Researcher: The target is an acyl carrier protein from Actinomycetes. What surface does our antibody Fv cover?

Modeller: A mostly helical face, where hydrophobic side chains lie among acidic ones. All structures and outcomes here are computed, and no experiment supports them.

Researcher: Here is the target: MEREEVVTALEKALTEVLDQPVHDLKGDTRLFEDLHLDSTTALETLMALEDTIGLEVDPEELDADDFETVDKFTDFVLKAKA

And the starting antibody: VH: QVQLQESGPGLVKPSETLSLTCTVSGGSISKLFLFWGWIRQPPGKGLEWIGSIFYLYSTYYNPSLKSRVTISVDTSKNQFSLKMNSMTAADTAVYYCARKKLKLLKGGGPRVVIYVDYWGQGTLVTVSS VL: QSALTQPPSVSGAPGQRVAISCTGSSAKVELGDFNHWYQQLPRTAPKLLIYGGDFRPSGVPDRFSGSQSGTSASLVITGLQPEDEADYFCQSSDPKGRVRVFGTGTKVTVL

Here is the predicted structure of the unmutated complex.
């Protein structure tokens, strides 16, 4: 799975979860500070990605550093799917 | 095996600021779906939540205390802190730090719950001249 | 007005069943969808007893059980033991991680 595919899936998930268009995410975009996620919308985003790209994670074990930016989250997804 | 330990002064003068620190051992403060919080208990009385923080991001405060409370995290020290301004005698209490856990329950359909799974030992803070 | 109401005390003899109620204090204050219970033994910190209405964490005896219906929740202790003498607090929660209220607390006395 390519990085561009992960970012496209993330944009789609965030658009649905935040109920507003999310597009043109840059790698250094901060998921919580810039996109205003909270614990609920972050969890809903993970659930949406499980449905769309088969991302299977245990929320209790997720490191916060993997969710800092779009680049870090993309790296995490690619590692989890490898 | 996660352990939480409060540290800070046991005596605070009226109008001064309380500063407490909670040291986390046996686990990492850098897990995403954990909340780090403070709860207090006046002597012989019930439990009152003060507030919590979702990692380094959103803070959630008791509305009655919000104007004078700040909760923050120091990931490099595996610690989180409470500052409470303008202390009065009514603020005398045992102060507990706490870890709140977000859990996805799947029995009977998906459900999300958040509860305190670890408490510190508590530290008495007395507000007196 | 933000408190969850519990009876101040309940008592029972060893082996008996006791129940502790937890209800919203007004029409505008409701239990969340999920309720938690904490046990506080004398001079100790509270500890988790029941979460999500009816789940017991590992190490909690099965004589403790919880239930939730509408704006009311209940903790039941069957086979009451002397070591169950403690204060019990209910708590509501929501998915955003806010802990809005604790219950007023119930002292369980073993006769």
């Amino acid at each position: 799975m390519e990085r561009e595919e992960v970012v496209t899936a993330l944009e789609k998930a965030l658009t649905e979860v935040l109920d507003q268009p999310v597009h043109d995410l840059k790698g250094d975009t901060r998921l919580f500070e810039d996109l205003h996620l909270d614990s609920t919308t972050a969890l809903e985003t993970l659930m949406a990605l499980e449905d769309t790209i088969g991302l299977e994670v245990d929320p209790e074990e997720l490191d916060a550093d993997d969710f800092e930016t779009v680049d870090k989250f993309t790296d995490f997804v690619l590692k989890a799917k490898a | 095996q996660v352990q939480l330990q409060e540290s800070g002064p046991g005596l605070v003068k009226p109008s001064e600021t309380l500063s407490l620190t909670c040291t986390v051992s046996g686990g990492s403060i850098s897990k995403l779906f954990l909340f780090w919080g403070w709860i207090r208990q006046p002597p012989g009385k019930g439990l009152e939540w003060i507030g919590s923080i979702f990692y380094l991001y959103s803070t959630y405060y008791n509305p009655s205390l919000k104007s004078r409370v700040t909760i923050s995290v120091d990931t490099s020290k595996n610690q989180f802190s409470l500052k409470m301004n303008s202390m009065t005698a009514a603020d005398t209490a045992v102060y507990y730090c706490a870890r709140k856990k977000l859990k996805l329950l799947k029995g009977g359909g998906p459900r999300v719950v958040i509860y305190v799974d670890y408490w510190g030992q508590g530290t008495l803070v007395t507000v007196s001249s | 007005q933000s408190a969850l109401t519990q009876p101040p005390s309940v008592s029972g003899a060893p082996g008996q069943r006791v129940a502790i109620s937890c209800t919203g204090s007004s029409a505008k204050v409701e239990l969340g969808d999920f309720n938690h219970w904490y046990q506080q033994l004398p001079r100790t910190a509270p500890k988790l007893l029941i979460y999500g209405g009816d789940f017991r964490p590992s190490g909690v005896p099965d004589r403790f059980s919880g239930s939730q219906s509408g704006t009311s929740a209940s903790l039941v202790i069957t086979g009451l033991q002397p070591e169950d003498e403690a204060d019990y607090f209910c708590q509501s929660s929501d998915p955003k991680g806010r802990v809005r209220v604790f219950g007023t607390g119930t002292k369980v006395t073993v006769l």

Numbering is sequential along each chain. H: and L: mark the heavy and light chains, and target residues have no prefix. Does H:Tyr57 to Met with H:Leu102 to Ile improve recognition of the target?

Modeller: No, predicted recognition worsens. In CDR-H2, H:Tyr57 lies against Phe32 and Glu33, while methionine keeps only Glu33. In CDR-H3, isoleucine keeps the leucine's contact with Leu43 and adds Ser39. Losing the aromatic pairing may matter, but this variant cannot separate the mutations.

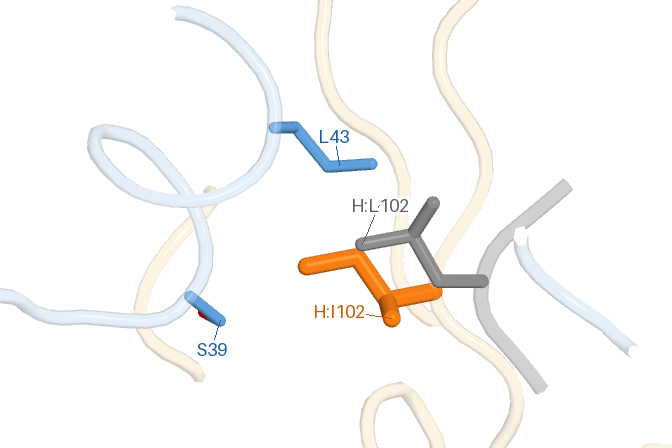
H:Leu102 to Ile near Ser39 and Leu43, with the old side chain gray, the new one orange and target residues blue. These views use one predicted model apiece and draw its polar contacts as dashes; only those that persist from model to model count as bonds in the text.

Researcher: What happens to binding with H:Ser30 to Ile?

Modeller: It is predicted to get much weaker. This CDR-H1 serine makes a backbone-to-backbone hydrogen bond with Ala64, and the variant has no reliable placement on the target. Isoleucine has the same backbone groups, so that bond alone doesn't explain it. Its branched side chain may crowd the loop.

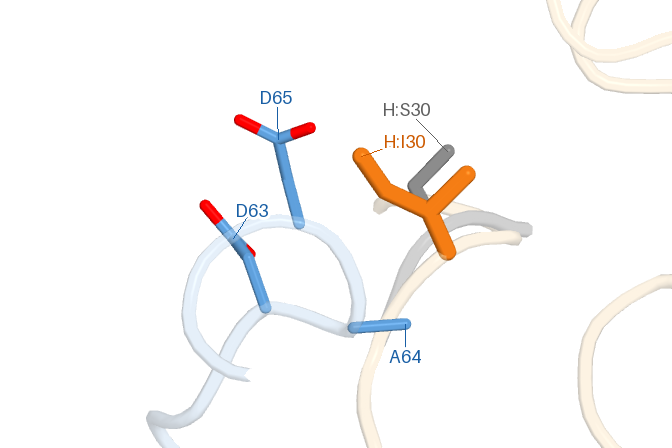
H:Ser30 to Ile, with Asp63, Ala64 and Asp65.

Researcher: Tell me whether H:Phe33 to Trp gains or loses affinity.

Modeller: It loses a great deal of predicted affinity. The CDR-H1 phenylalanine rests on a hydrophobic patch of Ala42, Leu43, Leu46, Pro59 and Leu62. With tryptophan, no convincing complex emerges, which suggests the larger ring system lacks room.

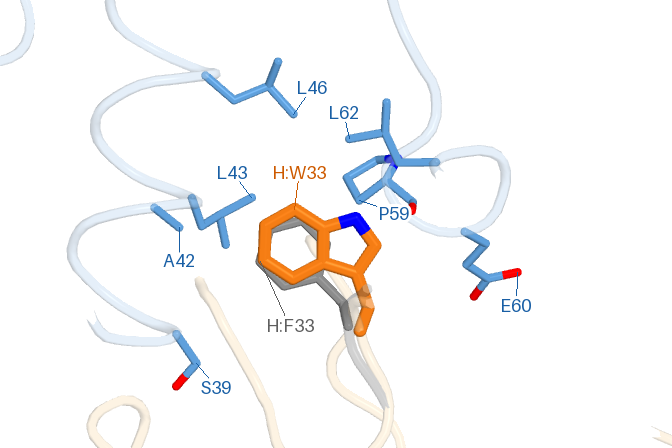
H:Phe33 to Trp, with Ala42, Leu43, Leu46, Pro59 and Leu62.

Researcher: Is H:Leu32 to Arg with H:Phe54 to Thr an improvement over the best design so far?

Modeller: No, it is a large predicted step backward, with the binding position uncertain. H:Leu32 in CDR-H1 nestles among Phe32, Leu62, Ala64 and Phe67, and H:Phe54 in CDR-H2 meets Phe32 and Ser39. Putting a charge among hydrophobic groups and removing a ring could each be costly.

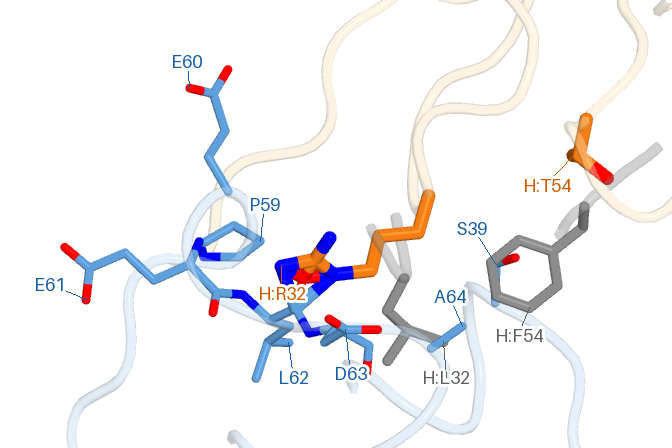
H:Leu32 to Arg and H:Phe54 to Thr, with Ser39, Leu62 and Ala64.

Researcher: Is binding gained or reduced with H:Tyr55 to Leu?

Modeller: Reduced, in the prediction. The CDR-H2 tyrosine covers Ala64, whereas leucine touches Phe32 instead. A flat ring may cover that small side chain better than a branched one does.

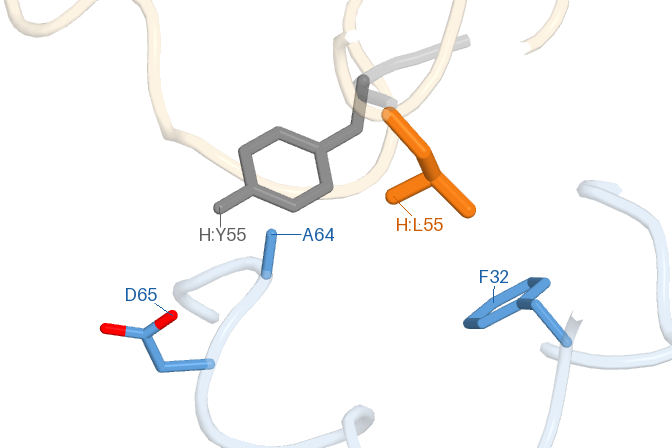
H:Tyr55 to Leu, with Phe32, Ala64 and Asp65.

Researcher: Is binding impaired by H:Lys31 to Arg?

Modeller: Yes, modelled binding is impaired. The CDR-H1 lysine hydrogen-bonds to the Glu61 backbone and forms a salt bridge with Asp63. Arginine keeps the hydrogen bond but loses the bridge, while H:Leu104 picks up Leu43. The charge is the same, so reach and shape probably matter too.

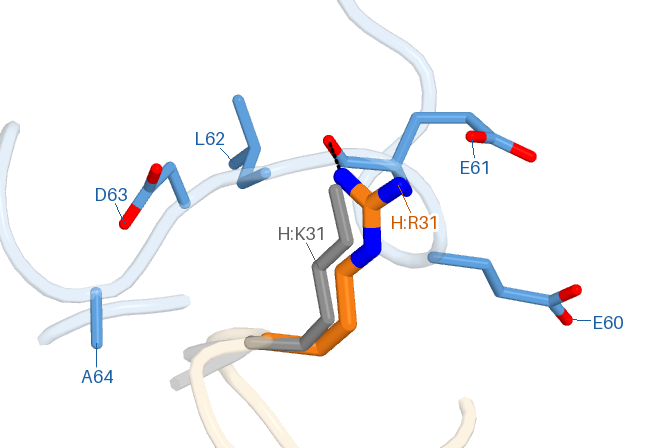
H:Lys31 to Arg, with Glu61 and Asp63.

Researcher: Does H:Leu32 to Gly confer better recognition?

Modeller: No, predicted recognition worsens sharply, with no dependable binding position. Leucine fills the space among Phe32, Leu62, Ala64 and Phe67, and its backbone hydrogen-bonds to that of Leu62. Glycine presumably leaves a void and loosens the loop.

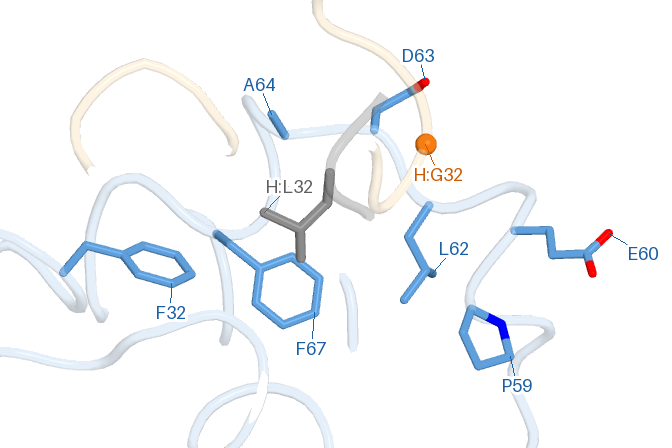
H:Leu32 to Gly, laid onto the earlier design's pose, with Phe32, Leu62, Ala64 and Phe67.

Researcher: What happens if we go with H:Tyr57 to Gly?

Modeller: Computed binding gets weaker. Glycine makes no lasting contact where tyrosine met Phe32 and Glu33, and the interface shifts. H:Leu56 reaches Phe32, and H:Phe33 and the H:Leu32 backbone engage Ser39 as H:Phe54 leaves it. The backbone bonds from H:Ser30 to Ala64 and H:Leu32 to Leu62 disappear, so the tyrosine seems to help position the neighboring loop.

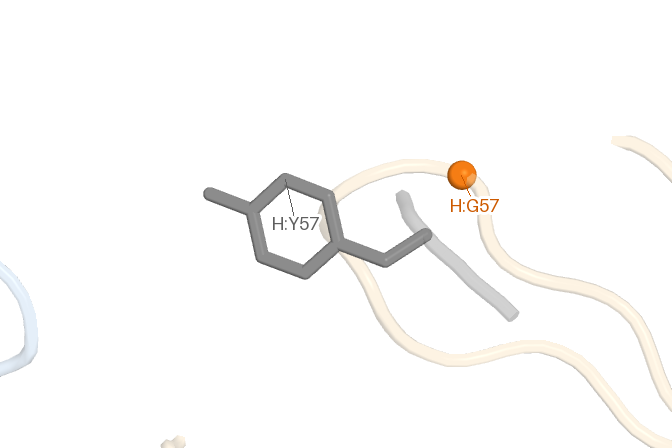
H:Tyr57 to Gly, with the old binder laid onto the new pose and no target residue close enough to draw.

Researcher: Tell me whether H:Tyr55 to Asn gains or loses affinity.

Modeller: Predicted affinity falls steeply. The ring over Ala64 is gone, and the antibody cannot be placed with confidence. Leucine cost less, which suggests that nonpolar surface helps here and an aromatic ring helps more.

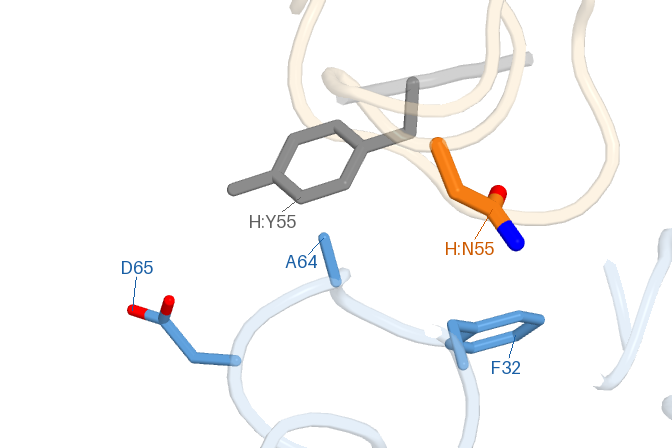
H:Tyr55 to Asn, with Phe32, Ala64 and Asp65.

Researcher: Does H:Lys31 to Phe improve on the best design so far?

Modeller: No, it is predicted to be far worse, without a trustworthy bound arrangement. Phenylalanine can make neither lysine's hydrogen bond to Glu61 nor its salt bridge with Asp63. A nonpolar ring probably suits this acidic stretch poorly.

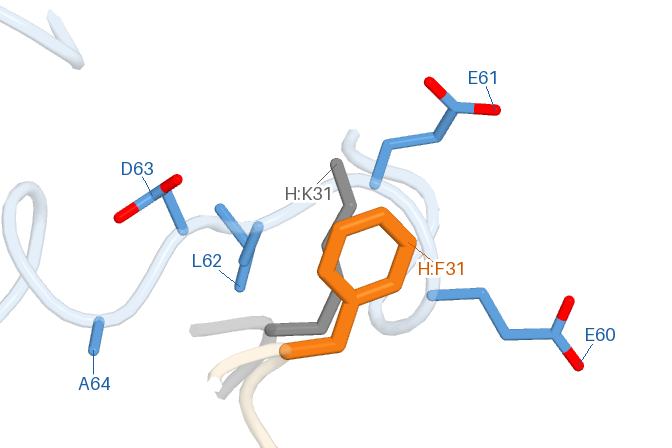
H:Lys31 to Phe, with Glu60, Glu61 and Asp63.

Researcher: Is binding gained or reduced with H:Tyr57 to Met alone?

Modeller: The prediction is reduced binding. This time methionine touches both Phe32 and Glu33, as tyrosine does, so the contacts don't explain the drop. A flexible chain may fit less well than a ring. The starting antibody remains the best design so far.

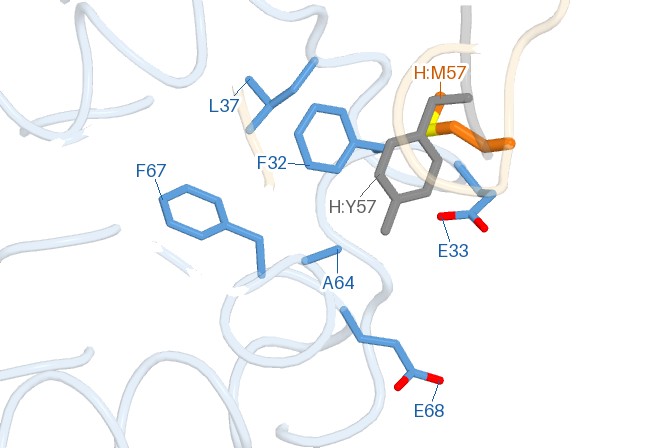
H:Tyr57 to Met, with Phe32 and Glu33.

Researcher: Is binding impaired by H:Leu104 to Tyr?

Modeller: Not at all; predicted binding is greatly enhanced. This CDR-H3 leucine has no consistent contact with the target, while tyrosine lies against Leu43 and Met47. Its longer, broader side chain likely covers hydrophobic helix surface that leucine left open. This becomes the best design so far.

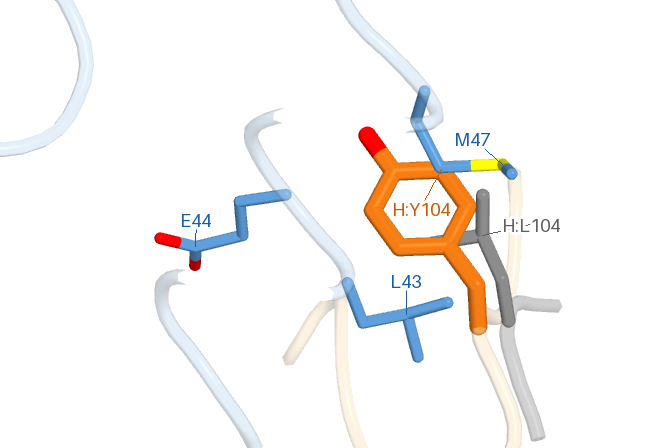
H:Leu104 to Tyr, with the old binder laid onto the new pose, beside Leu43, Glu44 and Met47.

Researcher: From there, does H:Tyr57 to Trp with H:Tyr104 to Val improve recognition?

Modeller: No, modelled recognition is far worse. Tryptophan keeps Phe32 and Glu33, adding Ala64 and a hydrogen bond to Glu33. Valine keeps Leu43 but loses Met47. Elsewhere, H:Lys31 leaves Glu61 and H:Val112 leaves Thr40. Losing Met47 is a plausible cause, but neither mutation is isolated.

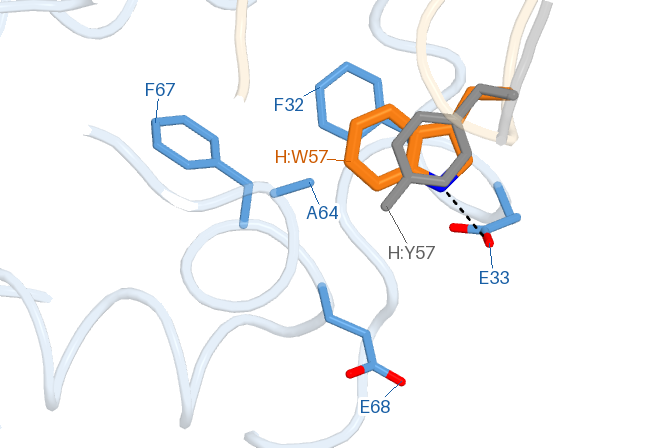
H:Tyr57 to Trp, with Phe32, Glu33 and Ala64.

Researcher: What happens with H:Lys31 to Trp and H:Tyr104 to Phe?

Modeller: Binding is expected to get much weaker, and the complex is no longer well defined. Tryptophan replaces the lysine that engages Glu61 and Asp63, echoing the earlier phenylalanine there. That makes it the likelier cause, although removing the hydroxyl from the ring on Leu43 and Met47 could contribute.

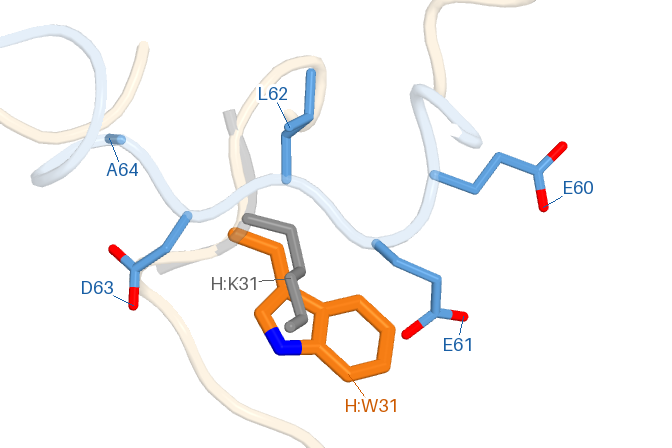
H:Lys31 to Trp, with Glu60, Glu61 and Asp63.

Researcher: Tell me whether H:Phe33 to Asn gains or loses affinity.

Modeller: It gains predicted affinity. Asparagine keeps Pro59 but gives up Ala42, Leu43 and Leu62, while H:Lys31 loses Glu61 and H:Val112 loses Thr40. In exchange, H:Ser30 hydrogen-bonds to Asp63, and H:Leu32 reaches Ala42 and makes a backbone hydrogen bond to Ser39. A smaller residue may let CDR-H1 settle more favorably, consistent with tryptophan's poor showing. This is now the best design so far, retaining H:Tyr104.

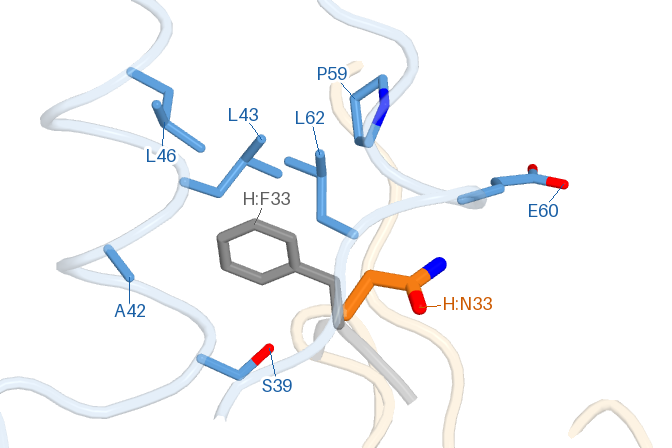
H:Phe33 to Asn, with Ser39, Ala42, Leu43, Pro59 and Leu62.

Researcher: Is H:Phe35 to Tyr with H:Lys106 to Arg an improvement on that?

Modeller: Yes, a predicted improvement, and both are kept. In CDR-H1, H:Phe35 only rests against Ser39. Tyrosine also lies against Asp38, and hydrogen-bonds to Asp38, Thr40 and the backbone of Ser39 and Thr40, so its hydroxyl appears to suit this polar start of a helix. In CDR-H3, lysine only grazes Glu50, whereas arginine forms a salt bridge. Either or both could be responsible.

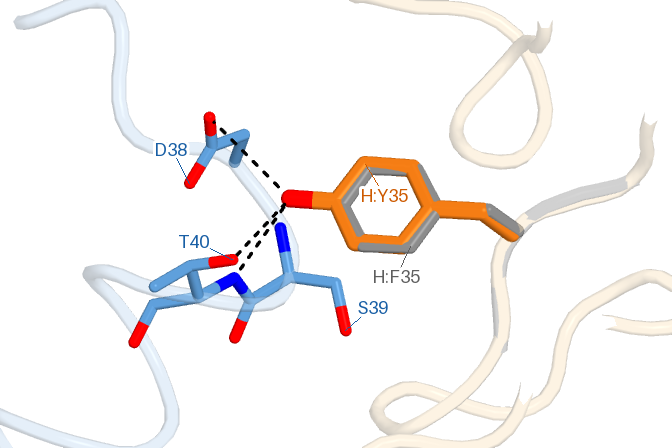
H:Phe35 to Tyr, with Asp38, Ser39 and Thr40.

Researcher: Which design is best overall?

Modeller: The one combining H:Phe33 to Asn, H:Phe35 to Tyr, H:Leu104 to Tyr and H:Lys106 to Arg. Its interface is confidently modelled, and its predicted binding is far better than the starting antibody's.

Its sequence is: VH: QVQLQESGPGLVKPSETLSLTCTVSGGSISKLNLYWGWIRQPPGKGLEWIGSIFYLYSTYYNPSLKSRVTISVDTSKNQFSLKMNSMTAADTAVYYCARKKLKYLRGGGPRVVIYVDYWGQGTLVTVSS VL: QSALTQPPSVSGAPGQRVAISCTGSSAKVELGDFNHWYQQLPRTAPKLLIYGGDFRPSGVPDRFSGSQSGTSASLVITGLQPEDEADYFCQSSDPKGRVRVFGTGTKVTVL

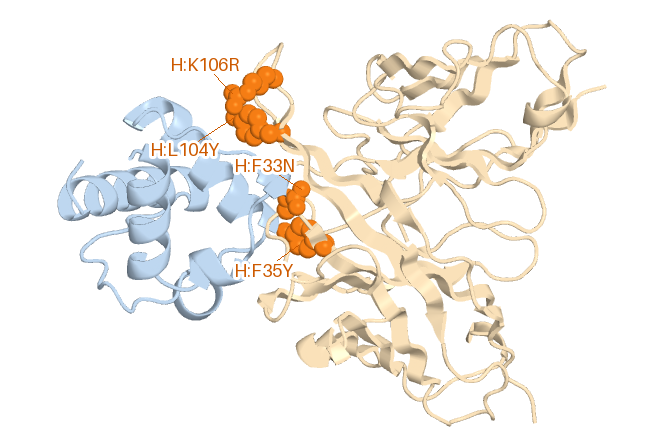
The whole final complex, with the target pale blue, the binder pale orange and side chains that differ from the start as orange spheres.

Researcher: What does this target want from a binder?

Modeller: The predictions favor hydrophobic cover for the patch around Phe32 and Ala64: H:Leu32 at its center, with rings at H:Phe54, H:Tyr55 and H:Tyr57. They also favor a side chain that reaches Met47, as H:Tyr104 does, with H:Leu102 against Leu43.

Around these, they favor well-placed polar partners. H:Ser30 bonds to Asp63 and Ala64, H:Lys31 now bonds to the Glu60 backbone, and H:Tyr35 engages Asp38 through Thr40. Salt bridges join H:Lys101 to Glu60, H:Arg106 to Glu50 and L:Arg98 to Asp38, though none is tested in isolation.

They disfavor bulk at H:Ser30 and H:Asn33, replacing H:Lys31 even with arginine, emptying the space H:Leu32 fills, and trading the CDR-H2 tyrosines for nonaromatic residues. As H:Asn33 suggests, a residue that touches less can be preferable if it lets its neighbors fit better.